# Side-chain replacements in a minibinder against the ribonuclease P protein

The target was the ribonuclease P protein component of a Verrucomicrobiota bacterium: MLARQFAFSKNRRLTRPAEFEYVKKNGRVHRGRLLVISVVLLNDVGPFRAGFVTSRALGSAVVRNRVRRRLREIVRKRQREIAPATWIVTIGRASAARASYEQLEAEWLRLAKRASILATQC

The starting design was an 85-residue minibinder: SEEEKAEDELLESLALLAAAVLALEMDLEAEEGKEVDQEEHERKKATVAYGKAVLAKPEPTPEEVAEAHKRLSEFFDVEPRNYGQ

Predicted starting complex, target first:
Amino acid sequence: MLARQFAFSKNRRLTRPAEFEYVKKNGRVHRGRLLVISVVLLNDVGPFRAGFVTSRALGSAVVRNRVRRRLREIVRKRQREIAPATWIVTIGRASAARASYEQLEAEWLRLAKRASILATQC
Amino acid sequence: SEEEKAEDELLESLALLAAAVLALEMDLEAEEGKEVDQEEHERKKATVAYGKAVLAKPEPTPEEVAEAHKRLSEFFDVEPRNYGQ
């Protein structure tokens, strides 16, 4: 009789090329005026992971660092609401340089809701 | 395992690469019909092409992905962040 461990391991594993194709094909993009969010939902278990991409066209290093810091804080503040096993890349467009924190947060939430990555906390 | 960690890091790096290539394509779209530095514009196009070629591979190596990120770093800041560890 085969052990349940063998069945779990063998039946749940994807080959490395299949995992790469899955990530590339299941990346979904949601665009707004200030931000773009690229989301991949994994078929694995684990915490969410975040990435941040900011164009050097945003402005000086001071401006770019400020925008990245704000985007990091928006995601950190919402980390308990974000679905597990999710990779989220937030892209700051050039227009983000002139946006308030509240405008960035509102758009991030709108895009995240559209992407269906926010878990119900209640 | 060390192998699972390396695979997860490569997959994360690929997701970041795809997002950065998208962002650069959006920059190129915004430059259409405008007066821009032609050498820089061509470098952006070559960088997009390189990144897309890496993304098209079934099994890109970590070195190939890192090289694509290196080329993108001329135009973008890319920062991974691990919140749940």
């Amino acid at each position: 009789m085969l052990a349940r461990q063998f069945a779990f391991s063998k039946n749940r594993r994807l080959t490395r090329p299949a995992e790469f194709e899955y990530v590339k094909k299941n990346g979904r993009v949601h665009r707004g005026r200030l931000l773009v969010i690229s989301v991949v939902l994994l078929n694995d278990v684990g915490p969410f992971r975040a990435g941040f991409v900011t164009s050097r066209a945003l402005g000086s290093a001071v401006v770019r660092n400020r925008v990245r810091r704000r985007l990091r804080e928006i995601v950190r503040k919402r980390q308990r609401e974000i679905a597990p096993a999710t990779w989220i890349v937030t892209i700051g467009r050039a227009s983000a340089a002139r946006a308030s924190y509240e405008q960035l947060e509102a758009e991030w939430l709108r895009l995240a809701k559209r992407a269906s990555i926010l878990a119900t906390q209640c | 395992s060390e192998e699972e960690k390396a695979e997860d890091e490569l997959l994360e790096s690929l997701a970041l690469l795809a997002a950065a290539v998208l962002a650069l394509e959006m920059d190129l779209e915004a430059e259409e019909g405008k007066e821009v530095d032609q050498e820089e514009h061509e470098r952006k196009k070559a960088t997009v092409a390189y990144g897309k070629a890496v993304l098209a591979k079934p099994e890109p190596t970590p070195e190939e992905v890192a090289e694509a990120h290196k080329r993108l770093s001329e135009f973008f800041d890319v920062e991974p962040r691990n919140y749940g560890q």

The binder's first helix lay across target residues Phe20, Trp87, Val89 and Ile91. A binder strand near the C terminus paired with the target strand running from Ala50 to Thr54, beside the target's basic Arg64, Arg68 and Arg72.

All structures and outcomes here come from computation, not measurement. Each trial was compared with the reference, the best design up to that point.

## Trial 1: A19N, A56Q and D77Q

Binder Ala19 rested on target Val89 and Ile91, binder Ala56 grazed target Lys24, and binder Asp77 formed salt bridges with target Arg56, Arg64 and Arg68. With all three replaced, the modelled interface deteriorated sharply. The variant could not be placed reliably, so its contacts offered no explanation.

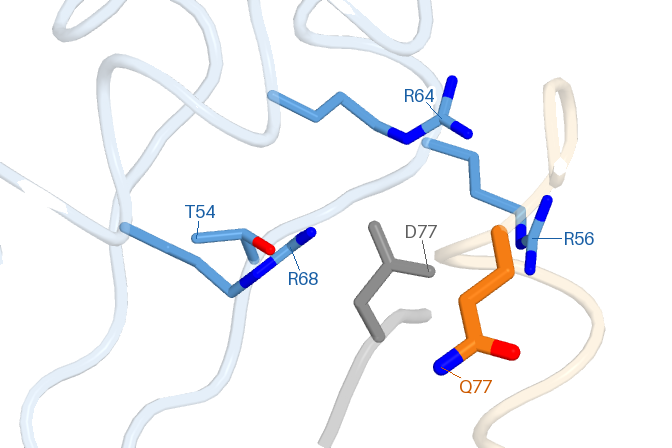
D77Q, overlaid on the reference pose near target Thr54, Arg56, Arg64 and Arg68, with the old side chain gray, the new one orange and target residues blue. Throughout, dashed lines are the polar contacts of just the one model drawn; some don't hold up in repeat predictions, and the text doesn't count them.

## Trial 2: D27H

Asp27, in the binder's first helix, made a hydrogen bond to target Ser55. The modelled interface deteriorated when histidine took its place. The new ring only brushed target Ala57, and the missing hydrogen bond may have contributed to the decline.

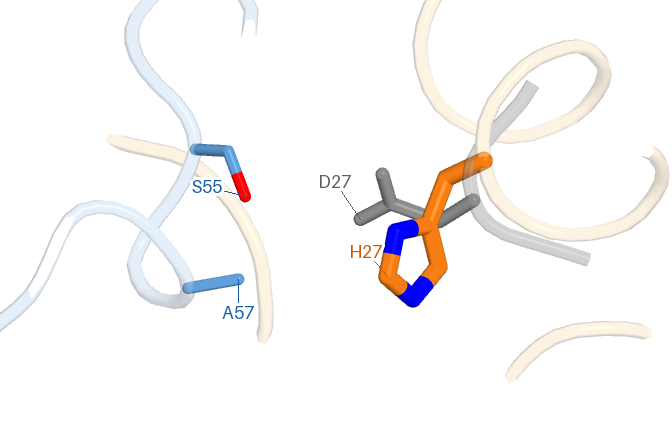
D27H beside target Ser55 and Ala57.

## Trial 3: A15F

Ala15, midway along the same helix, touched target Trp87. Phenylalanine improved the modelled interface, and A15F entered the reference. Its ring reached target Val23, Ser38, Val39, Val40 and Val89 as well as Trp87, probably filling a largely hydrophobic space that a methyl group had left open.

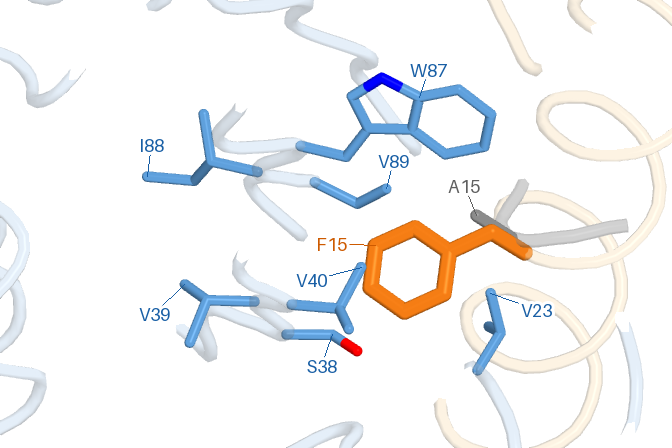
A15F among target Val23, Ser38, Val39, Val40, Trp87, Ile88 and Val89.

## Trial 4: E12F

One helical turn earlier, binder Glu12 formed a salt bridge with target Arg49 and lay against Trp87. The modelled interface improved with E12F, which was carried forward. The ring met target Arg49, Ala50 and Trp87, while binder Glu9 took over the salt bridge. The design apparently gained aromatic packing without giving up the charge pair.

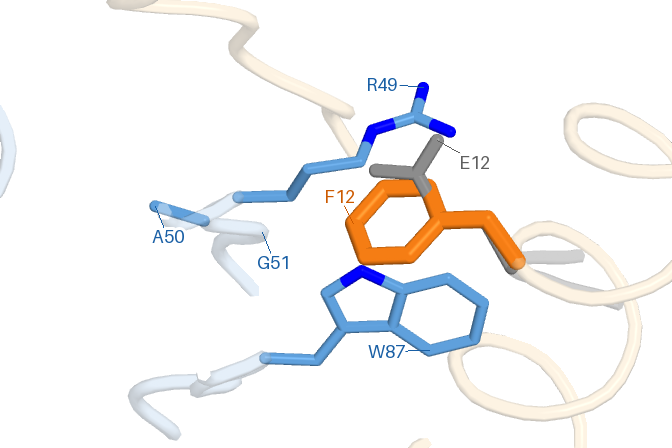
E12F with target Arg49, Ala50, Gly51 and Trp87.

## Trial 5: L11K and F12T

Binder Leu11 contacted target Glu19, Phe20, Val23 and Trp87, and its neighbor Phe12 covered target Arg49, Ala50 and Trp87. Replacing both caused a large deterioration in the modelled interface. Lysine paired with target Glu19 and still touched Trp87 but left Phe20 and Val23, while threonine scarcely reached the target. The new salt bridge probably could not repay the lost nonpolar packing.

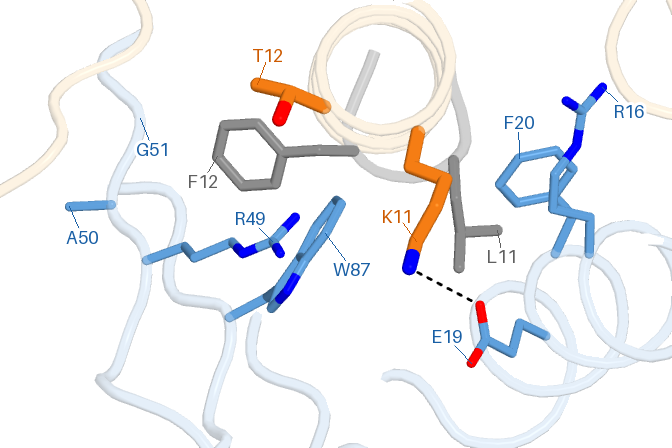
L11K and F12T with target Arg16, Glu19, Phe20, Arg49 and Trp87.

## Trial 6: L11H and E74D

Binder Leu11 was replaced again, now together with Glu74, which grazed target Arg56 from the third helix. The modelled interface was essentially unchanged, and the reference stood. Histidine lay against target Arg16, Phe20 and Trp87, and aspartate remained marginal. A flat ring may have supplied much of the packing that leucine had provided.

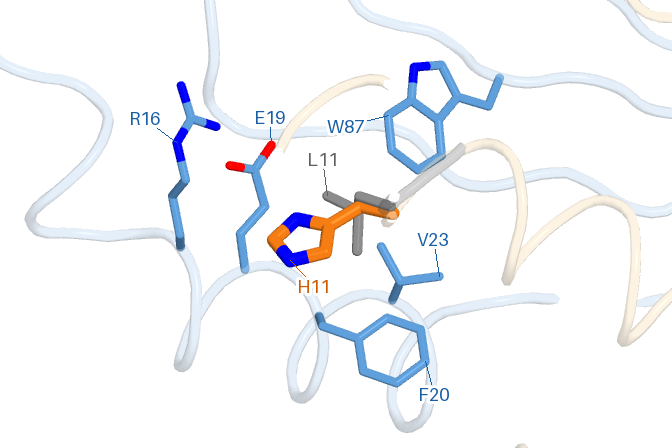
L11H near target Arg16, Glu19, Phe20, Val23 and Trp87.

## Trial 7: E3W and L16E

In the binder's first helix, Glu3 had no stable partner on the target, whereas Leu16 touched target Gly51 and Val89. The modelled interface held about level, and neither replacement was kept. Tryptophan found no lasting contact, and glutamate only skimmed target Gly51, Phe52 and Val89. Binder Phe12 and Phe15 gained contacts, perhaps offsetting losses that included the hydrogen bond from binder Asp27.

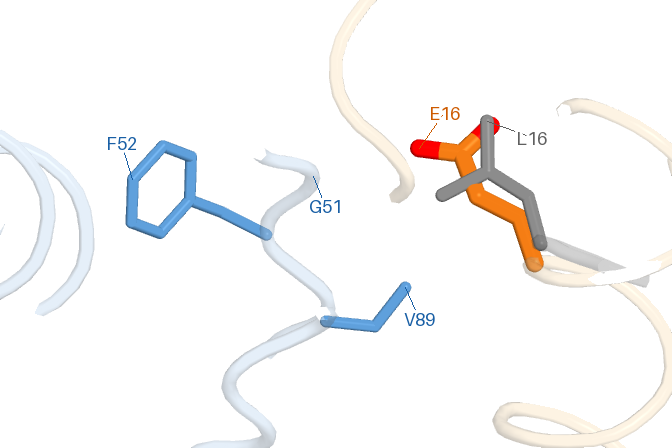
L16E beside target Gly51, Phe52 and Val89.

## Trial 8: D8M and F76H

Binder Asp8, in the first helix, lightly touched target Arg49 and Trp87; Phe76, in the binder strand, lay on target Val53, Thr54 and Ser55. The pair of replacements improved the modelled interface and joined the reference. Methionine settled against target Trp87, and histidine kept phenylalanine's partners. Added nonpolar contact was a plausible cause, although neither replacement was tested alone.

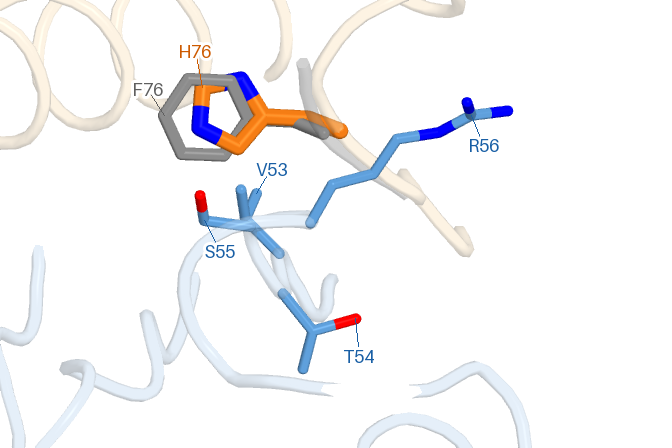
F76H with target Val53, Thr54, Ser55 and Arg56.

## Trial 9: E7F

In this reference, Glu7 of the binder's first helix formed a salt bridge with target Arg13. Phenylalanine left the modelled interface much as it was, so the reference stayed. The ring contacted target Arg16, Glu19 and Phe20, while binder Leu10 lost touch with target Arg16. The new packing may simply have balanced what was given up.

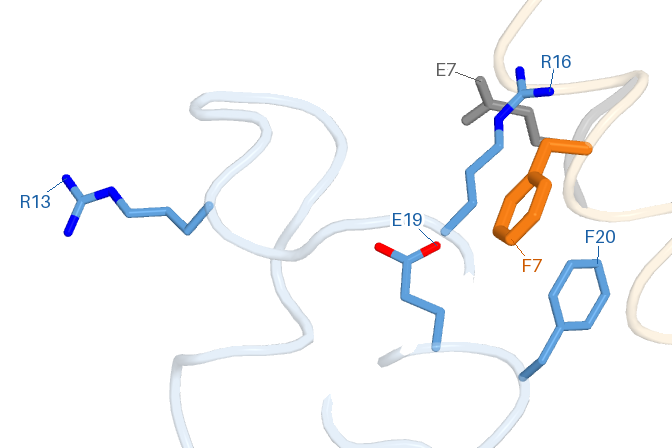
E7F near target Arg13, Arg16, Glu19 and Phe20.

## Trial 10: F12I, A19I and A23G

Along the binder's first helix, Phe12 covered target Arg49, Ala50 and Trp87, while binder Ala19 and Ala23 touched target Val89 and Ile91, respectively. The modelled interface deteriorated greatly. Binder Ile12 lost target Ala50, binder Ile19 reached target Ser38, Val89 and Ile91, and glycine made little contact. Loss of the ring, crowding at position 19 and glycine's low helix propensity could each have contributed.

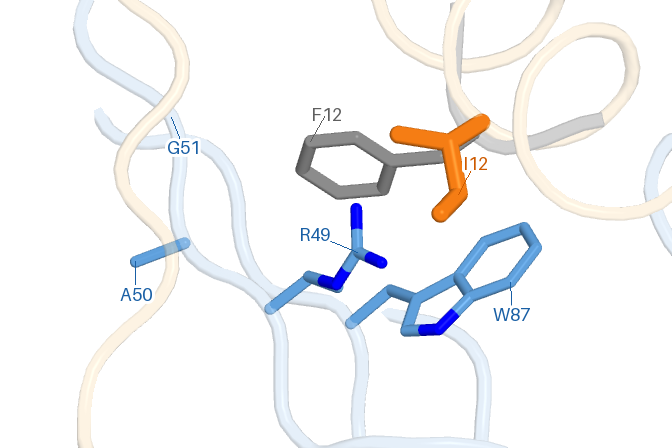
F12I with target Arg49, Ala50, Gly51 and Trp87.

## Trial 11: F12L, F15V and L16S

Binder Phe12, Phe15 and Leu16 together covered the target sheet around Val40, Arg49, Trp87 and Val89. With smaller residues at all three positions, the modelled interface deteriorated severely. Leucine retained target Arg49 and Trp87, valine retained only Trp87, and serine hardly touched the target. The shorter side chains probably left this surface poorly filled, though their separate effects were unresolved.

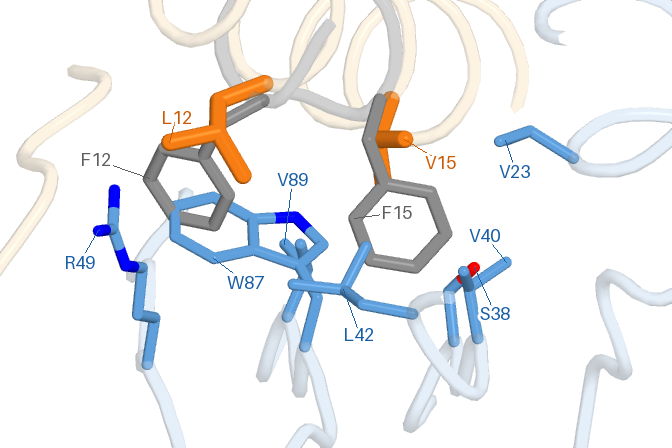
F15V and F12L among target Val23, Ser38, Val40, Leu42, Arg49, Trp87 and Val89.

## Trial 12: R81Q and Y83V

Arg81, in the binder strand, made a backbone hydrogen bond with target Ala50 and lay against Phe52 and the like-charged Arg72. Binder Tyr83, in the following loop, contacted target Phe48, Ala50, Val75 and Arg76. The modelled interface changed little, and the pair was not retained. Glutamine preserved the backbone bond, while valine merely brushed target Arg49. Relief of charge repulsion may have offset the lost tyrosine packing.

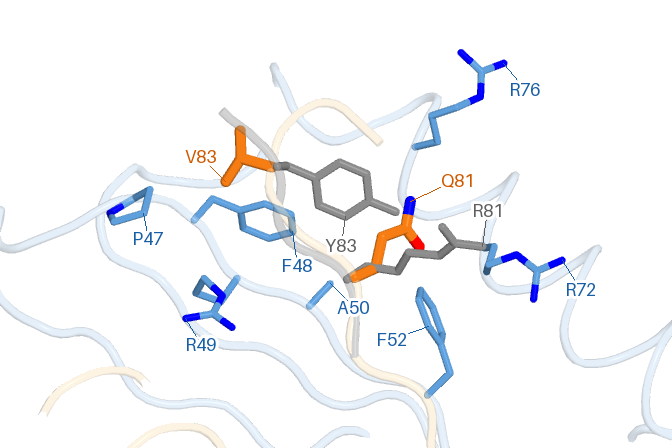
R81Q and Y83V near target Phe48, Arg49, Ala50, Phe52, Arg72 and Arg76.

## Trial 13: M26W and D77S

Met26, late in the binder's first helix, touched target Val36 and Arg93, and binder Asp77 paired with target Arg64 and Arg68. These replacements made the modelled interface deteriorate. Tryptophan contacted target Val29 and Val36; serine kept the backbone bond to target Thr54 but lost the salt bridges. Either the added bulk or the missing charge could have been responsible.

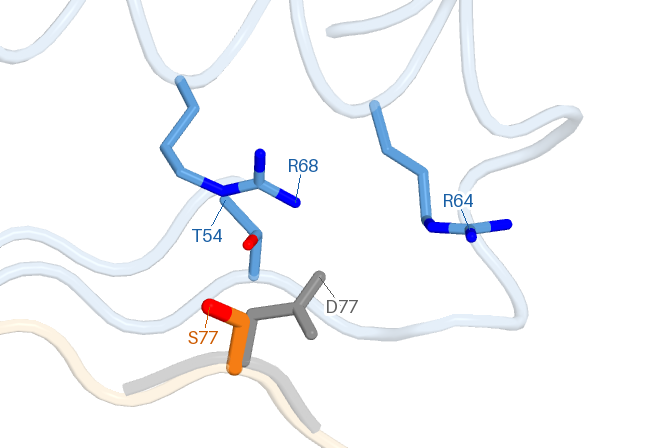
D77S beside target Thr54, Arg64 and Arg68.

## Trial 14: E9Q and D77H

Binder Glu9 formed a salt bridge with target Arg49, as binder Asp77 did with target Arg64 and Arg68. Replacing both acids made no appreciable difference to the modelled interface, and the reference remained. Glutamine had no steady contact, while histidine kept the backbone bond and lay against target Arg68. The salt bridges thus seemed dispensable, at least where that packing survived.

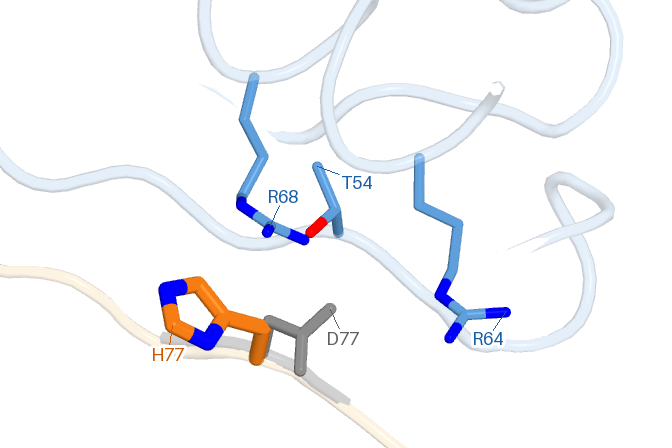
D77H with target Thr54, Arg64 and Arg68.

## Trial 15: A19S and E59N

Binder Ala19 touched target Val89, and Glu59, in a binder loop, contacted target Pro17 and paired with Arg16. The modelled interface stayed about the same, leaving the reference in place. Serine kept its hold on target Val89; asparagine met target Arg13 and Pro17 and hydrogen-bonded to the Leu14 backbone. Serine's small size and the loop's alternative contacts probably explained the tolerance.

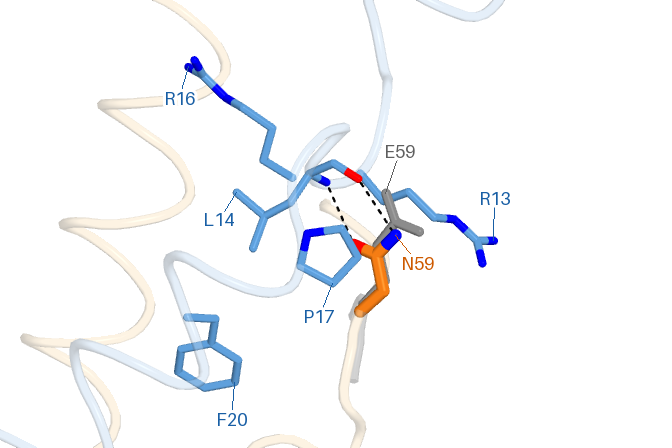
E59N near target Arg13, Leu14, Arg16, Pro17 and Phe20.

## Trial 16: E7F, H76I and R81E

Binder Glu7 paired with target Arg13, binder His76 lay along target Val53 to Ser55, and binder Arg81 touched target Phe52 and Arg72. The modelled interface improved, and all three replacements were kept. Phenylalanine contacted target Arg16, Glu19 and Phe20, and isoleucine touched only Ser55. Glutamate retained arginine's backbone bond and packing without placing a positive charge beside target Arg72. That reversal plausibly helped, but it was never isolated; E7F alone had been neutral.

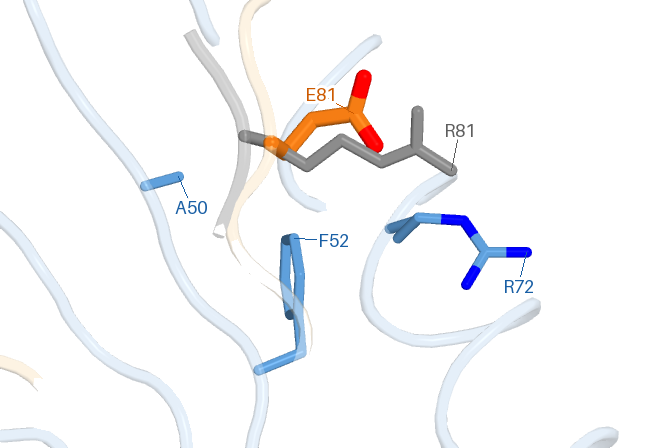
R81E beside target Ala50, Phe52 and Arg72.

## The resulting design

The best design carried E7F, D8M, E12F, A15F, F76I and R81E, and its modelled interface was confidently predicted and greatly improved over the start.

Its sequence was: SEEEKAFMELLFSLFLLAAAVLALEMDLEAEEGKEVDQEEHERKKATVAYGKAVLAKPEPTPEEVAEAHKRLSEFIDVEPENYGQ

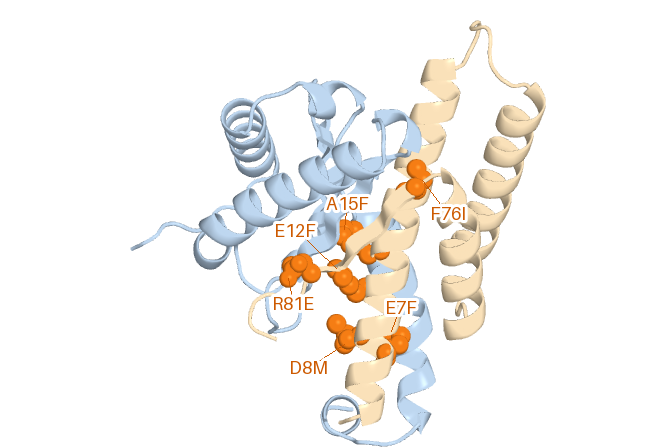
The whole final complex, with the target pale blue, the binder pale orange and side chains that differ from the start as orange spheres.

## What this target wants from a binder

The predictions favored a helix presenting large hydrophobic side chains to the surface around target Trp87. Phenylalanine at binder positions 12 and 15 had the clearest support, since each helped alone. Binder Met8 and Leu11 extended that face, and position 19 accommodated the small residues alanine and serine. At binder position 27, aspartate, bonded to target Ser55, was preferred to histidine.

Along the binder strand, the favored model kept backbone hydrogen bonds at positions 77, 79 and 81, with acidic side chains facing the target's arginines, although histidine was tolerated at 77.

The predictions argued against combinations that shrank the binder's aromatic residues at 12 and 15, including those that also brought lysine to 11 or glycine to 23. On this helix, broad nonpolar packing appeared to matter more than any one salt bridge.